The target is a YcxB-like protein domain-containing protein from Flavobacteriales.

Target sequence: MSQNIIIEFAFNEKRERENQKFYFNYVWGKILKNWIKITACSAVFLFLGFYPIENFDTSFFYYFFKYGGICLTGYSLVMINQYFASKKHFKKEIDILIEKFRIKNEPHFIILNDQSIEFKNPFTTINTVWENTSYVISGDYILIIPINSLNYIIHKSEVSVFEFETIIEYLHKHSKHRK

Starting minibinder sequence: GLLLRAYFRFLRRLFYRAMIENLADLGIPVDPDNEEERREYLYQYFGVEPDGGEEDAETEEDVTEILREVPAERAAQ

Here is the predicted structure of the unmutated complex.
């Protein structure tokens, strides 16, 4: 039987809020890049379809830009409306979570061995085998992505330097690095 | 008006599918063809109510559902 490496750390409200903010931005990052592109494109289409330009008269292209611009604008509005709705939803969920952890105020654990990684907090224990786990490293964050379950976020400041390097070593050895 | 609502409803459905595809691209294991799984992930990650047209899902009774819908770091099931 392999030996367990047990990493204990305390709940920190400020750190947890920053971790959740990182996760929200990770999920929405590509969507917001696409939103910027769609919004810029819609502005160009609306200009060409509504501003009277000589010699770019009543051709098919003028109407194409006009109605295309309306469609792209609608889509852009849907995207940004959903962004703010989702941000509000996650803020409410995070506030509830943090209140529960603050009241309990018990240590959290990461338990590593050759077969699995386990995440333990006052309310939940989640164990997943390495075979179905992937991870992303972005700045000081590690995002751990098990198959069909929780994503888990670890910030460098939550654990010791040795513990952080150990987590990365086990992830590199046993799981799949994502870009 | 009615046409405007149909217009935004259609665009919203298109965007929801794109959101699910974005989750798959990030490595979150969601089957874009499994409608039940799509609804769960839309609610869990984006706060979209499970029945895409629900005016009725705003009740306080949904609080008991919140415990299983905590952000993915803690609560995905």
């Amino acid at each position: 039987m392999s030996q367990n490496i047990i990493i204990e750390f305390a709940f920190n409200e400020k750190r947890e809020r920053e971790n959740q903010k990182f996760y929200f931005n990770y999920v929405w990052g590509k969507i917001l890049k696409n939103w910027i592109k769609i919004t810029a494109c819609s502005a160009v289409f609306l200009f060409l379809g509504f501003y009277p330009i000589e010699n770019f008269d009543t051709s098919f292209f003028y109407y194409f830009f006009k109605y295309g611009g309306i469609c792209l604008t609608g889509y852009s509005l849907v995207m940004i409306n959903q962004y703010f709705a989702s941000k509000k939803h996650f803020k409410k969920e995070i506030d509830i979570l943090i209140e529960k952890f603050r009241i309990k105020n018990e240590p959290h654990f990461i338990i590593l061995n050759d077969q699995s990684i386990e995440f333990k907090n006052p309310f939940t224990t989640i164990n997943t085998v390495w075979e179905n786990t992937s991870y992303v490293i972005s700045g000081d964050y590690i995002l751990i992505i098990p198959i069909n379950s929780l994503n888990y976020i670890i910030h460098k400041s939550e654990v010791s330097v040795f513990e952080f390097e150990t987590i990365i070593e086990y992830l590199h050895k046993h799981s799949k690095h994502r870009k | 008006g009615l046409l405007l609502r149909a217009y935004f409803r259609f665009l919203r459905r298109l965007f929801y599918r794109a959101m699910i595809e974005n989750l798959a691209d990030l490595g979150i294991p969601v089957d874009p063809d499994n409608e039940e799984e799509r609804r769960e992930y839309l609610y869990q990650y984006f706060g979209v109510e499970p029945d895409g047209g629900e005016e009725d899902a705003e009740t306080e009774e949904d609080v008991t559902e919140i415990l299983r819908e905590v952000p993915a770091e803690r609560a995905a099931q």

All structures and binding effects described here come from computation, not measurement.

For the Q44T+E69V variant, predicted binding to the target stays about the same. Binder Gln44 grazes target Phe90, whereas Thr44 has no lasting partner, and Val69 trades a faint contact with target Glu93 for faint ones with Asn121, Thr124 and Asn151. The binder shifts, gaining packing on target Ile96 but losing packing on Leu97 and a salt bridge to Glu16. These changes may offset each other, and the starting design remains the parent sequence.

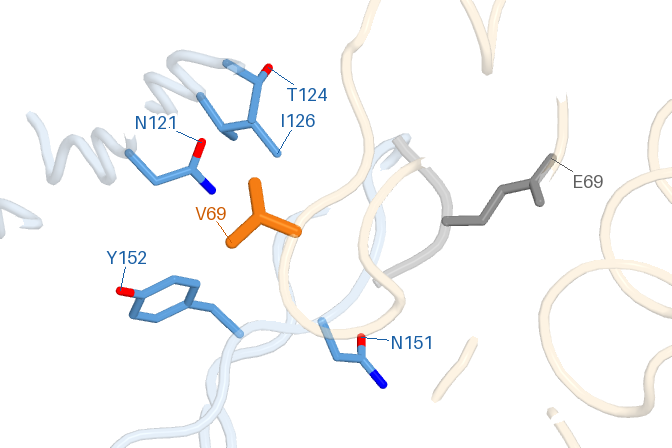
E69V near target Asn121, Thr124 and Asn151, with the old binder overlaid on the new pose, the old side chain gray, the new one orange and target residues blue. Each close-up shows one of several predicted models, with close polar atoms joined by dashes; some don't hold up in repeat predictions, and the text doesn't count them.

When N22Y is introduced into the parent sequence, modelled binding is greatly weakened. Binder Asn22, in helix 1, hydrogen-bonds to the backbone of target Val27 and rests against Ile31. With tyrosine, the binder cannot be placed reliably. The ring is probably too large to substitute for a short amide so near the target backbone.

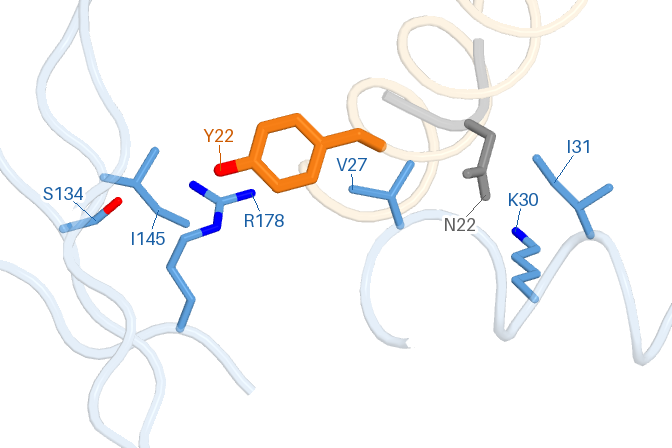
N22Y overlaid on the earlier pose, near target Val27, Lys30 and Ile31.

I'd call E37Q a predicted winner for binding the target. In binder helix 2, Glu37 has no stable contact, while Gln37 just reaches target Asn148; elsewhere, packing on target Leu97 disappears. A neutral amide may suit this loop better than a carboxylate, though so light a touch hardly explains the gain. E37Q is carried forward.

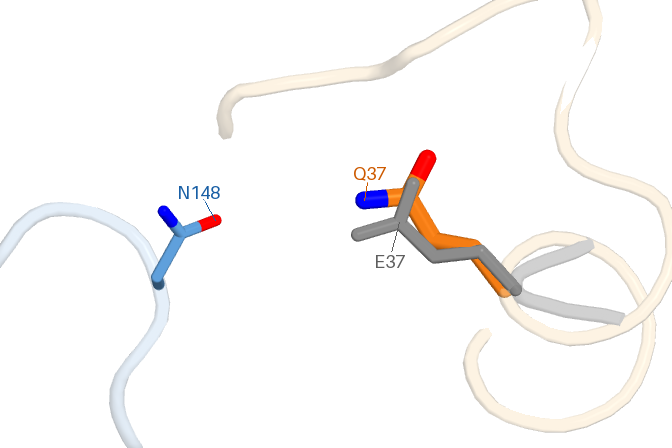
E37Q beside target Asn148.

For the F8N+L26Y variant, computed binding deteriorates sharply. Binder Phe8 covers target Gly74 and Val78, but Asn8 only brushes Val78. The binder's new Tyr26 keeps leucine's contact with target Tyr26 and exchanges Val27 for Arg178, while the pose shifts and binder Asn22 loses its contacts. Either mutation could be responsible, and neither is kept.

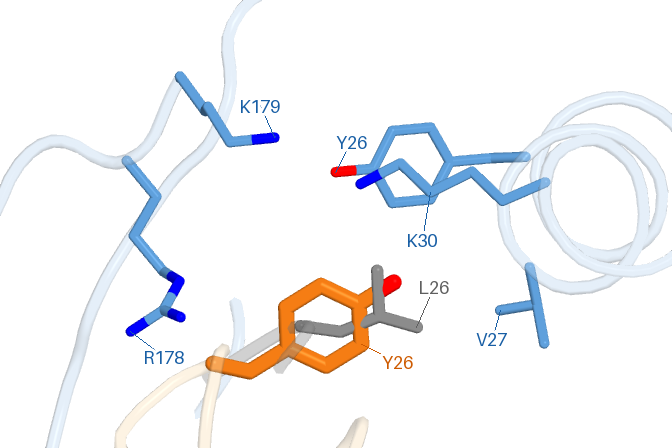
L26Y among target Tyr26, Val27, Lys30 and Arg178.

When P29E is introduced, predicted binding is left essentially unchanged. In a binder loop, Pro29 leans on target Ile147, whereas Glu29 uses its backbone to hydrogen-bond to target Asn148. New hydrogen bonds elsewhere may balance the contacts lost by binder Asn22 and Tyr45. The parent sequence stands.

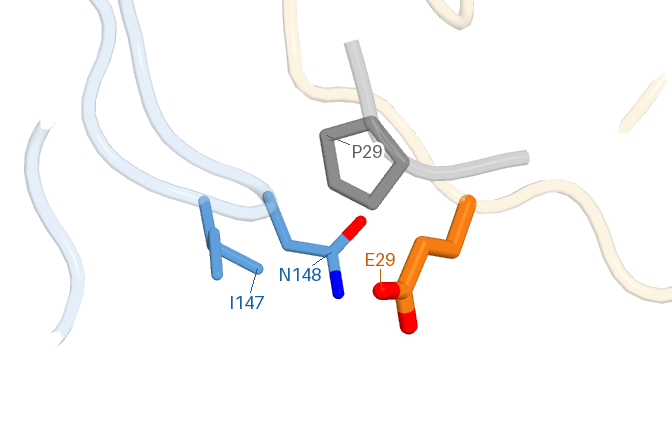
P29E beside target Ile147 and Asn148.

I'd expect Q37A to be a loser for binding. Alanine gives up the light contact between binder Gln37 and target Asn148, and new hydrogen bonds from binder Tyr16 and Tyr41 do not compensate. This suggests that glutamine contributes something through its amide or its length, beyond the removal of a charge.

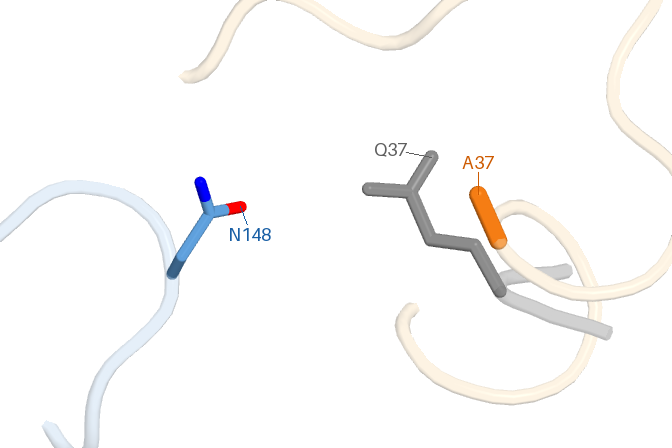
Q37A beside target Asn148.

For the Y16F+L26F variant, modelled binding deteriorates. Binder Phe16 settles against target Gln82, which Tyr16 only skims, but Phe26 retains just Val27 of leucine's two target partners. The pose moves, separating binder Phe8 from target Val78 and undoing the contacts of binder Asn22. These helix 1 losses plausibly outweigh the new packing.

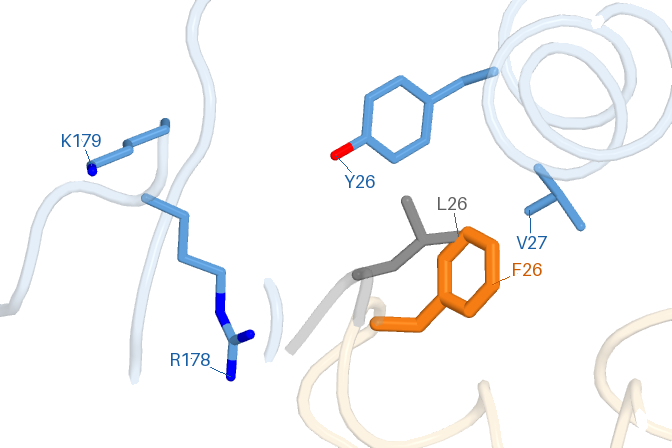
L26F near target Tyr26, Val27, Arg178 and Lys179.

When Y7R enters the parent sequence, predicted binding is severely weakened. Binder Tyr7 lies over target Gly74 and hydrogen-bonds to the backbones of Ile70 and Gly74; with arginine, no dependable pose emerges. Glycine leaves an open patch on the target helix, which likely suits a flat ring better than a flexible, charged chain.

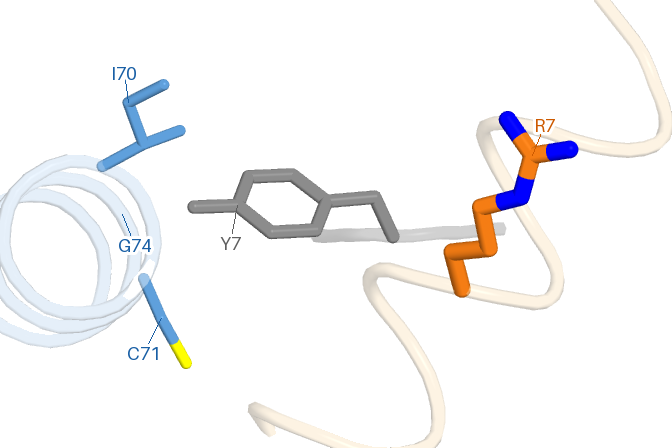
Y7R beside target Ile70, Cys71 and Gly74.

I'd call L26F alone neutral for predicted binding. The leucine's packing against target Tyr26 and Val27 gives way to a hydrogen bond from the binder backbone to target Arg178, and binder Tyr16 gains one to target Gln82. Phe16 cannot make that side-chain bond, which may explain why adding Y16F is costly. The parent sequence keeps Leu26.

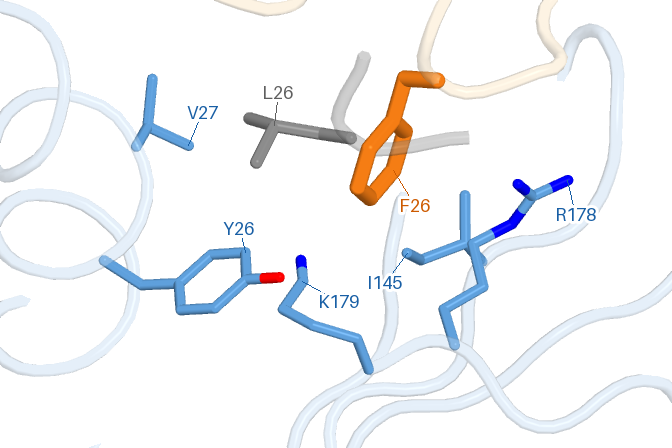
L26F near target Tyr26, Val27, Ile145 and Arg178.

For the F8V variant, binding is expected to deteriorate. Valine holds neither of binder Phe8's contacts with target Gly74 and Val78. As the pose shifts, binder Tyr7 also loses a hydrogen bond and Arg12 leaves target Val78. Hydrophobicity alone seems insufficient here without the reach of a large side chain.

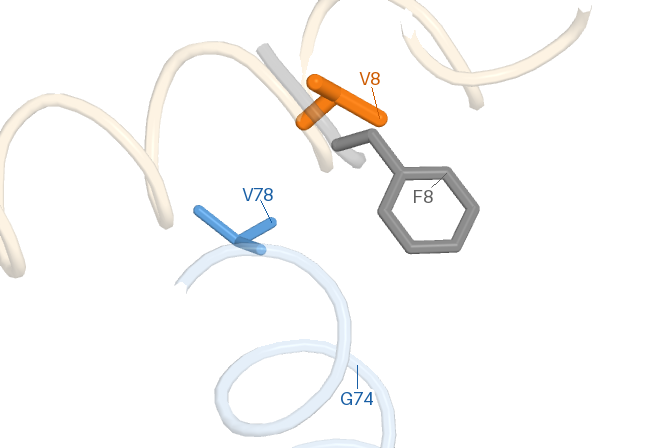
F8V opposite target Gly74 and Val78.

When G1L+Y43R is introduced, computed binding is weakened. The binder's first residue makes no sustained contact as either glycine or leucine. In helix 2, Tyr43 sits against target His89, while Arg43 only grazes target Phe90. Losing that ring packing is a plausible cause, although the two mutations are not separated.

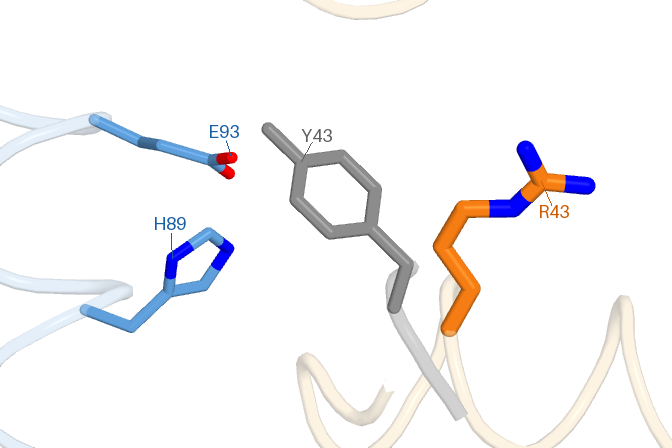
Y43R near target His89 and Glu93.

I'd pick Y43R+Y45F as a winner for modelled binding. This time binder Arg43 replaces the packing on target His89 with a salt bridge to Glu93. Binder Phe45 keeps tyrosine's contact with target Tyr23 and adds Val27. The pose shifts, and binder Phe46 leaves target Val27, Trp28 and Ile31. Arginine may pay off only when the pose gives it an acidic partner. Both mutations join the parent sequence.

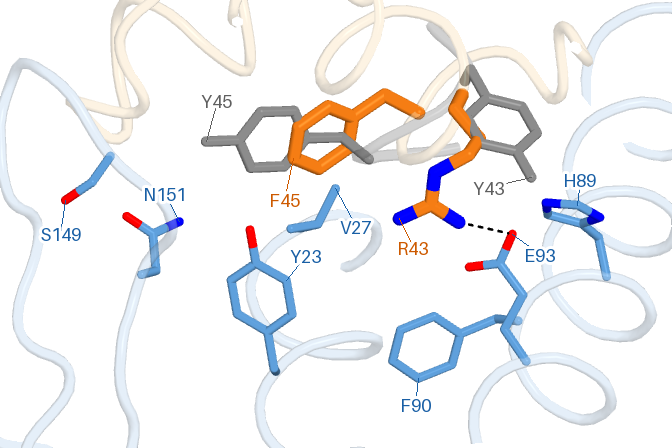
Y45F and Y43R with target Tyr23, Val27, His89 and Glu93.

For the F45Y variant, predicted binding declines. The restored tyrosine still touches target Tyr23 and Val27 and adds a hydrogen bond to Asn151, yet the binder moves and its Arg43 loses the salt bridge. This reversion isolates the benefit of Phe45 alongside Arg43: the hydroxyl seems to favor a poorer pose despite its extra bond. Phe45 stays.

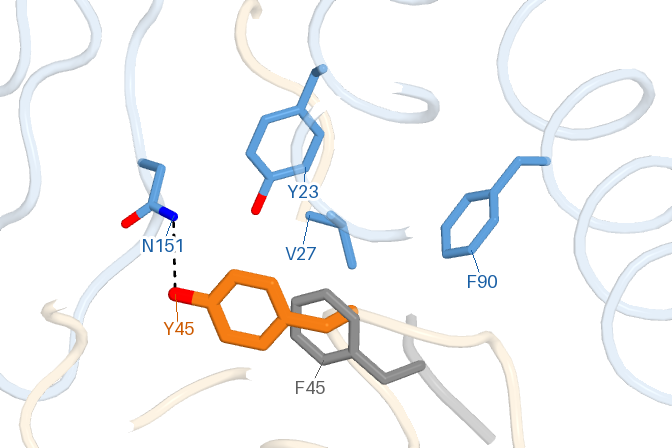
F45Y among target Tyr23, Val27, Phe90 and Asn151.

When P29E+G47Q is introduced, modelled binding is improved. Binder Gly47, in a loop, scarcely meets target His89, but Gln47 lies against target Ala85, Ser86 and His89 and hydrogen-bonds to Ser86. Binder Glu29 swaps proline's packing on target Ile147 for a glancing contact with Asn148. Since P29E alone is neutral in an earlier parent sequence, Gln47 is the likelier contributor. Both are carried forward.

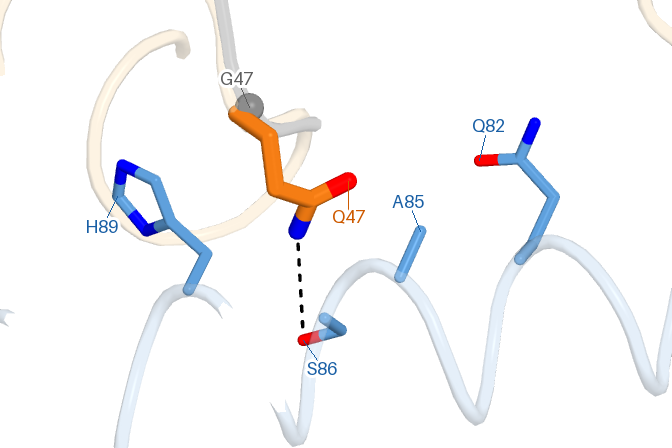
G47Q beside target Gln82, Ala85, Ser86 and His89.

I'd call M19L+N22T a predicted loser for binding. Binder Leu19 preserves methionine's contacts with target Trp28 and Ile31. Binder Thr22 still meets target Ile31 but lacks asparagine's hydrogen bond to the Val27 backbone, and binder Glu40 parts from target Leu150. The missing bond is a reasonable suspect, though M19L may contribute.

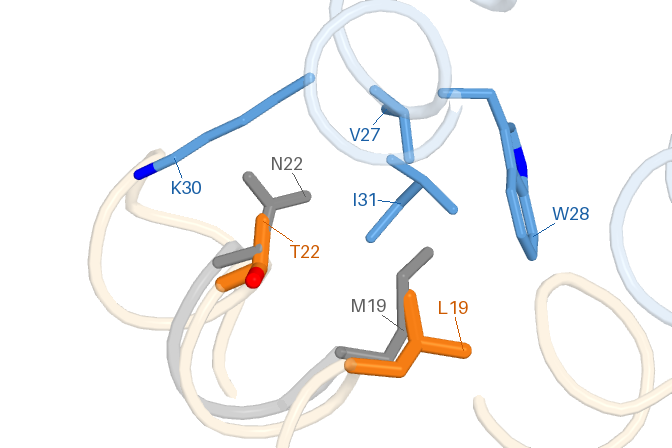
M19L and N22T near target Val27, Trp28 and Ile31.

For the F15E+L26I variant, computed binding worsens. Binder Phe15 nestles among target Trp28, Ile31, Tyr75, Val78, Met79 and Gln82. Glu15 hydrogen-bonds to that tyrosine but lets go of Trp28, Ile31 and Val78. Binder Ile26 keeps leucine's packing but loses the backbone hydrogen bond to target Tyr26. A charge in the largely nonpolar pocket is probably the greater cost, and neither mutation is kept.

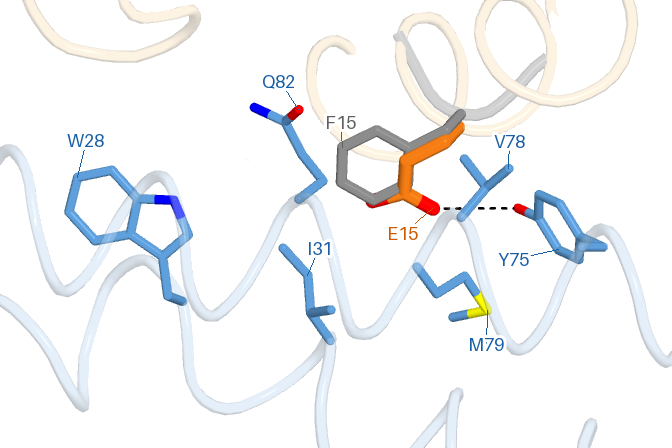
F15E among target Trp28, Ile31, Tyr75, Val78, Met79 and Gln82.

When A18F is introduced, predicted binding is left much as it was. Binder Ala18 only brushes target Tyr75, whereas Phe18 reaches target Lys30, Ile31 and Asn34. Meanwhile, binder Phe15 loses target Trp28 and binder Asn22 loses target Ile31, so the ring appears to gain packing at its neighbors' expense. Ala18 stays.

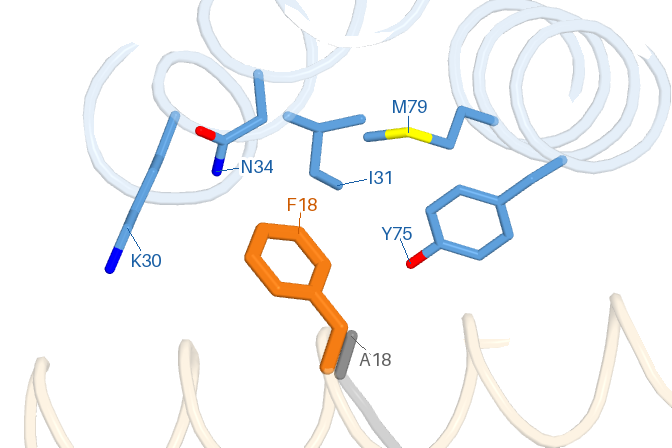
A18F near target Lys30, Ile31, Asn34 and Tyr75.

The best design carries P29E+E37Q+Y43R+Y45F+G47Q. It is predicted to bind far better than the starting design, with a confidently modelled interface.

Final sequence: GLLLRAYFRFLRRLFYRAMIENLADLGIEVDPDNEEQRREYLRQFFQVEPDGGEEDAETEEDVTEILREVPAERAAQ

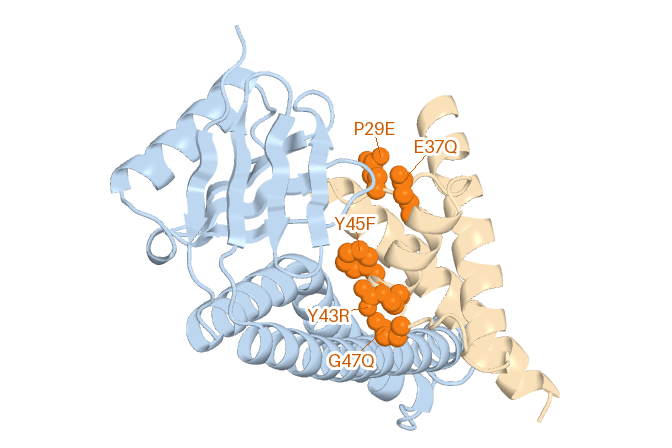
The final complex, with the target pale blue, the binder pale orange and side chains that differ from the start as orange spheres.

The predictions favor a binder whose first helix lays large nonpolar side chains against the target's helices. Binder Tyr7 covers target Gly74 and bonds to the Ile70 backbone, binder Phe8 reaches target Val78, and binder Leu11 and Leu14 meet target Tyr75. Binder Phe15 and Met19 share target Trp28 and Ile31, and nearby the small amide of binder Asn22 is preferred for bonding to the target backbone.

Beyond that helix, the models favor glutamine at binder position 37 beside target Asn148, Arg43 paired with target Glu93 and accompanied by Phe45 on target Tyr23 and Val27, and probably glutamine at 47 against target Ser86. They disfavor arginine at binder position 7, smaller residues at 8, tyrosine at 22, alanine at 37 and a hydroxyl on the ring at 45. Paired mutations also caution against a charge at 15 and phenylalanine at 16, while a phenylalanine at 18 or 26 brings no predicted gain.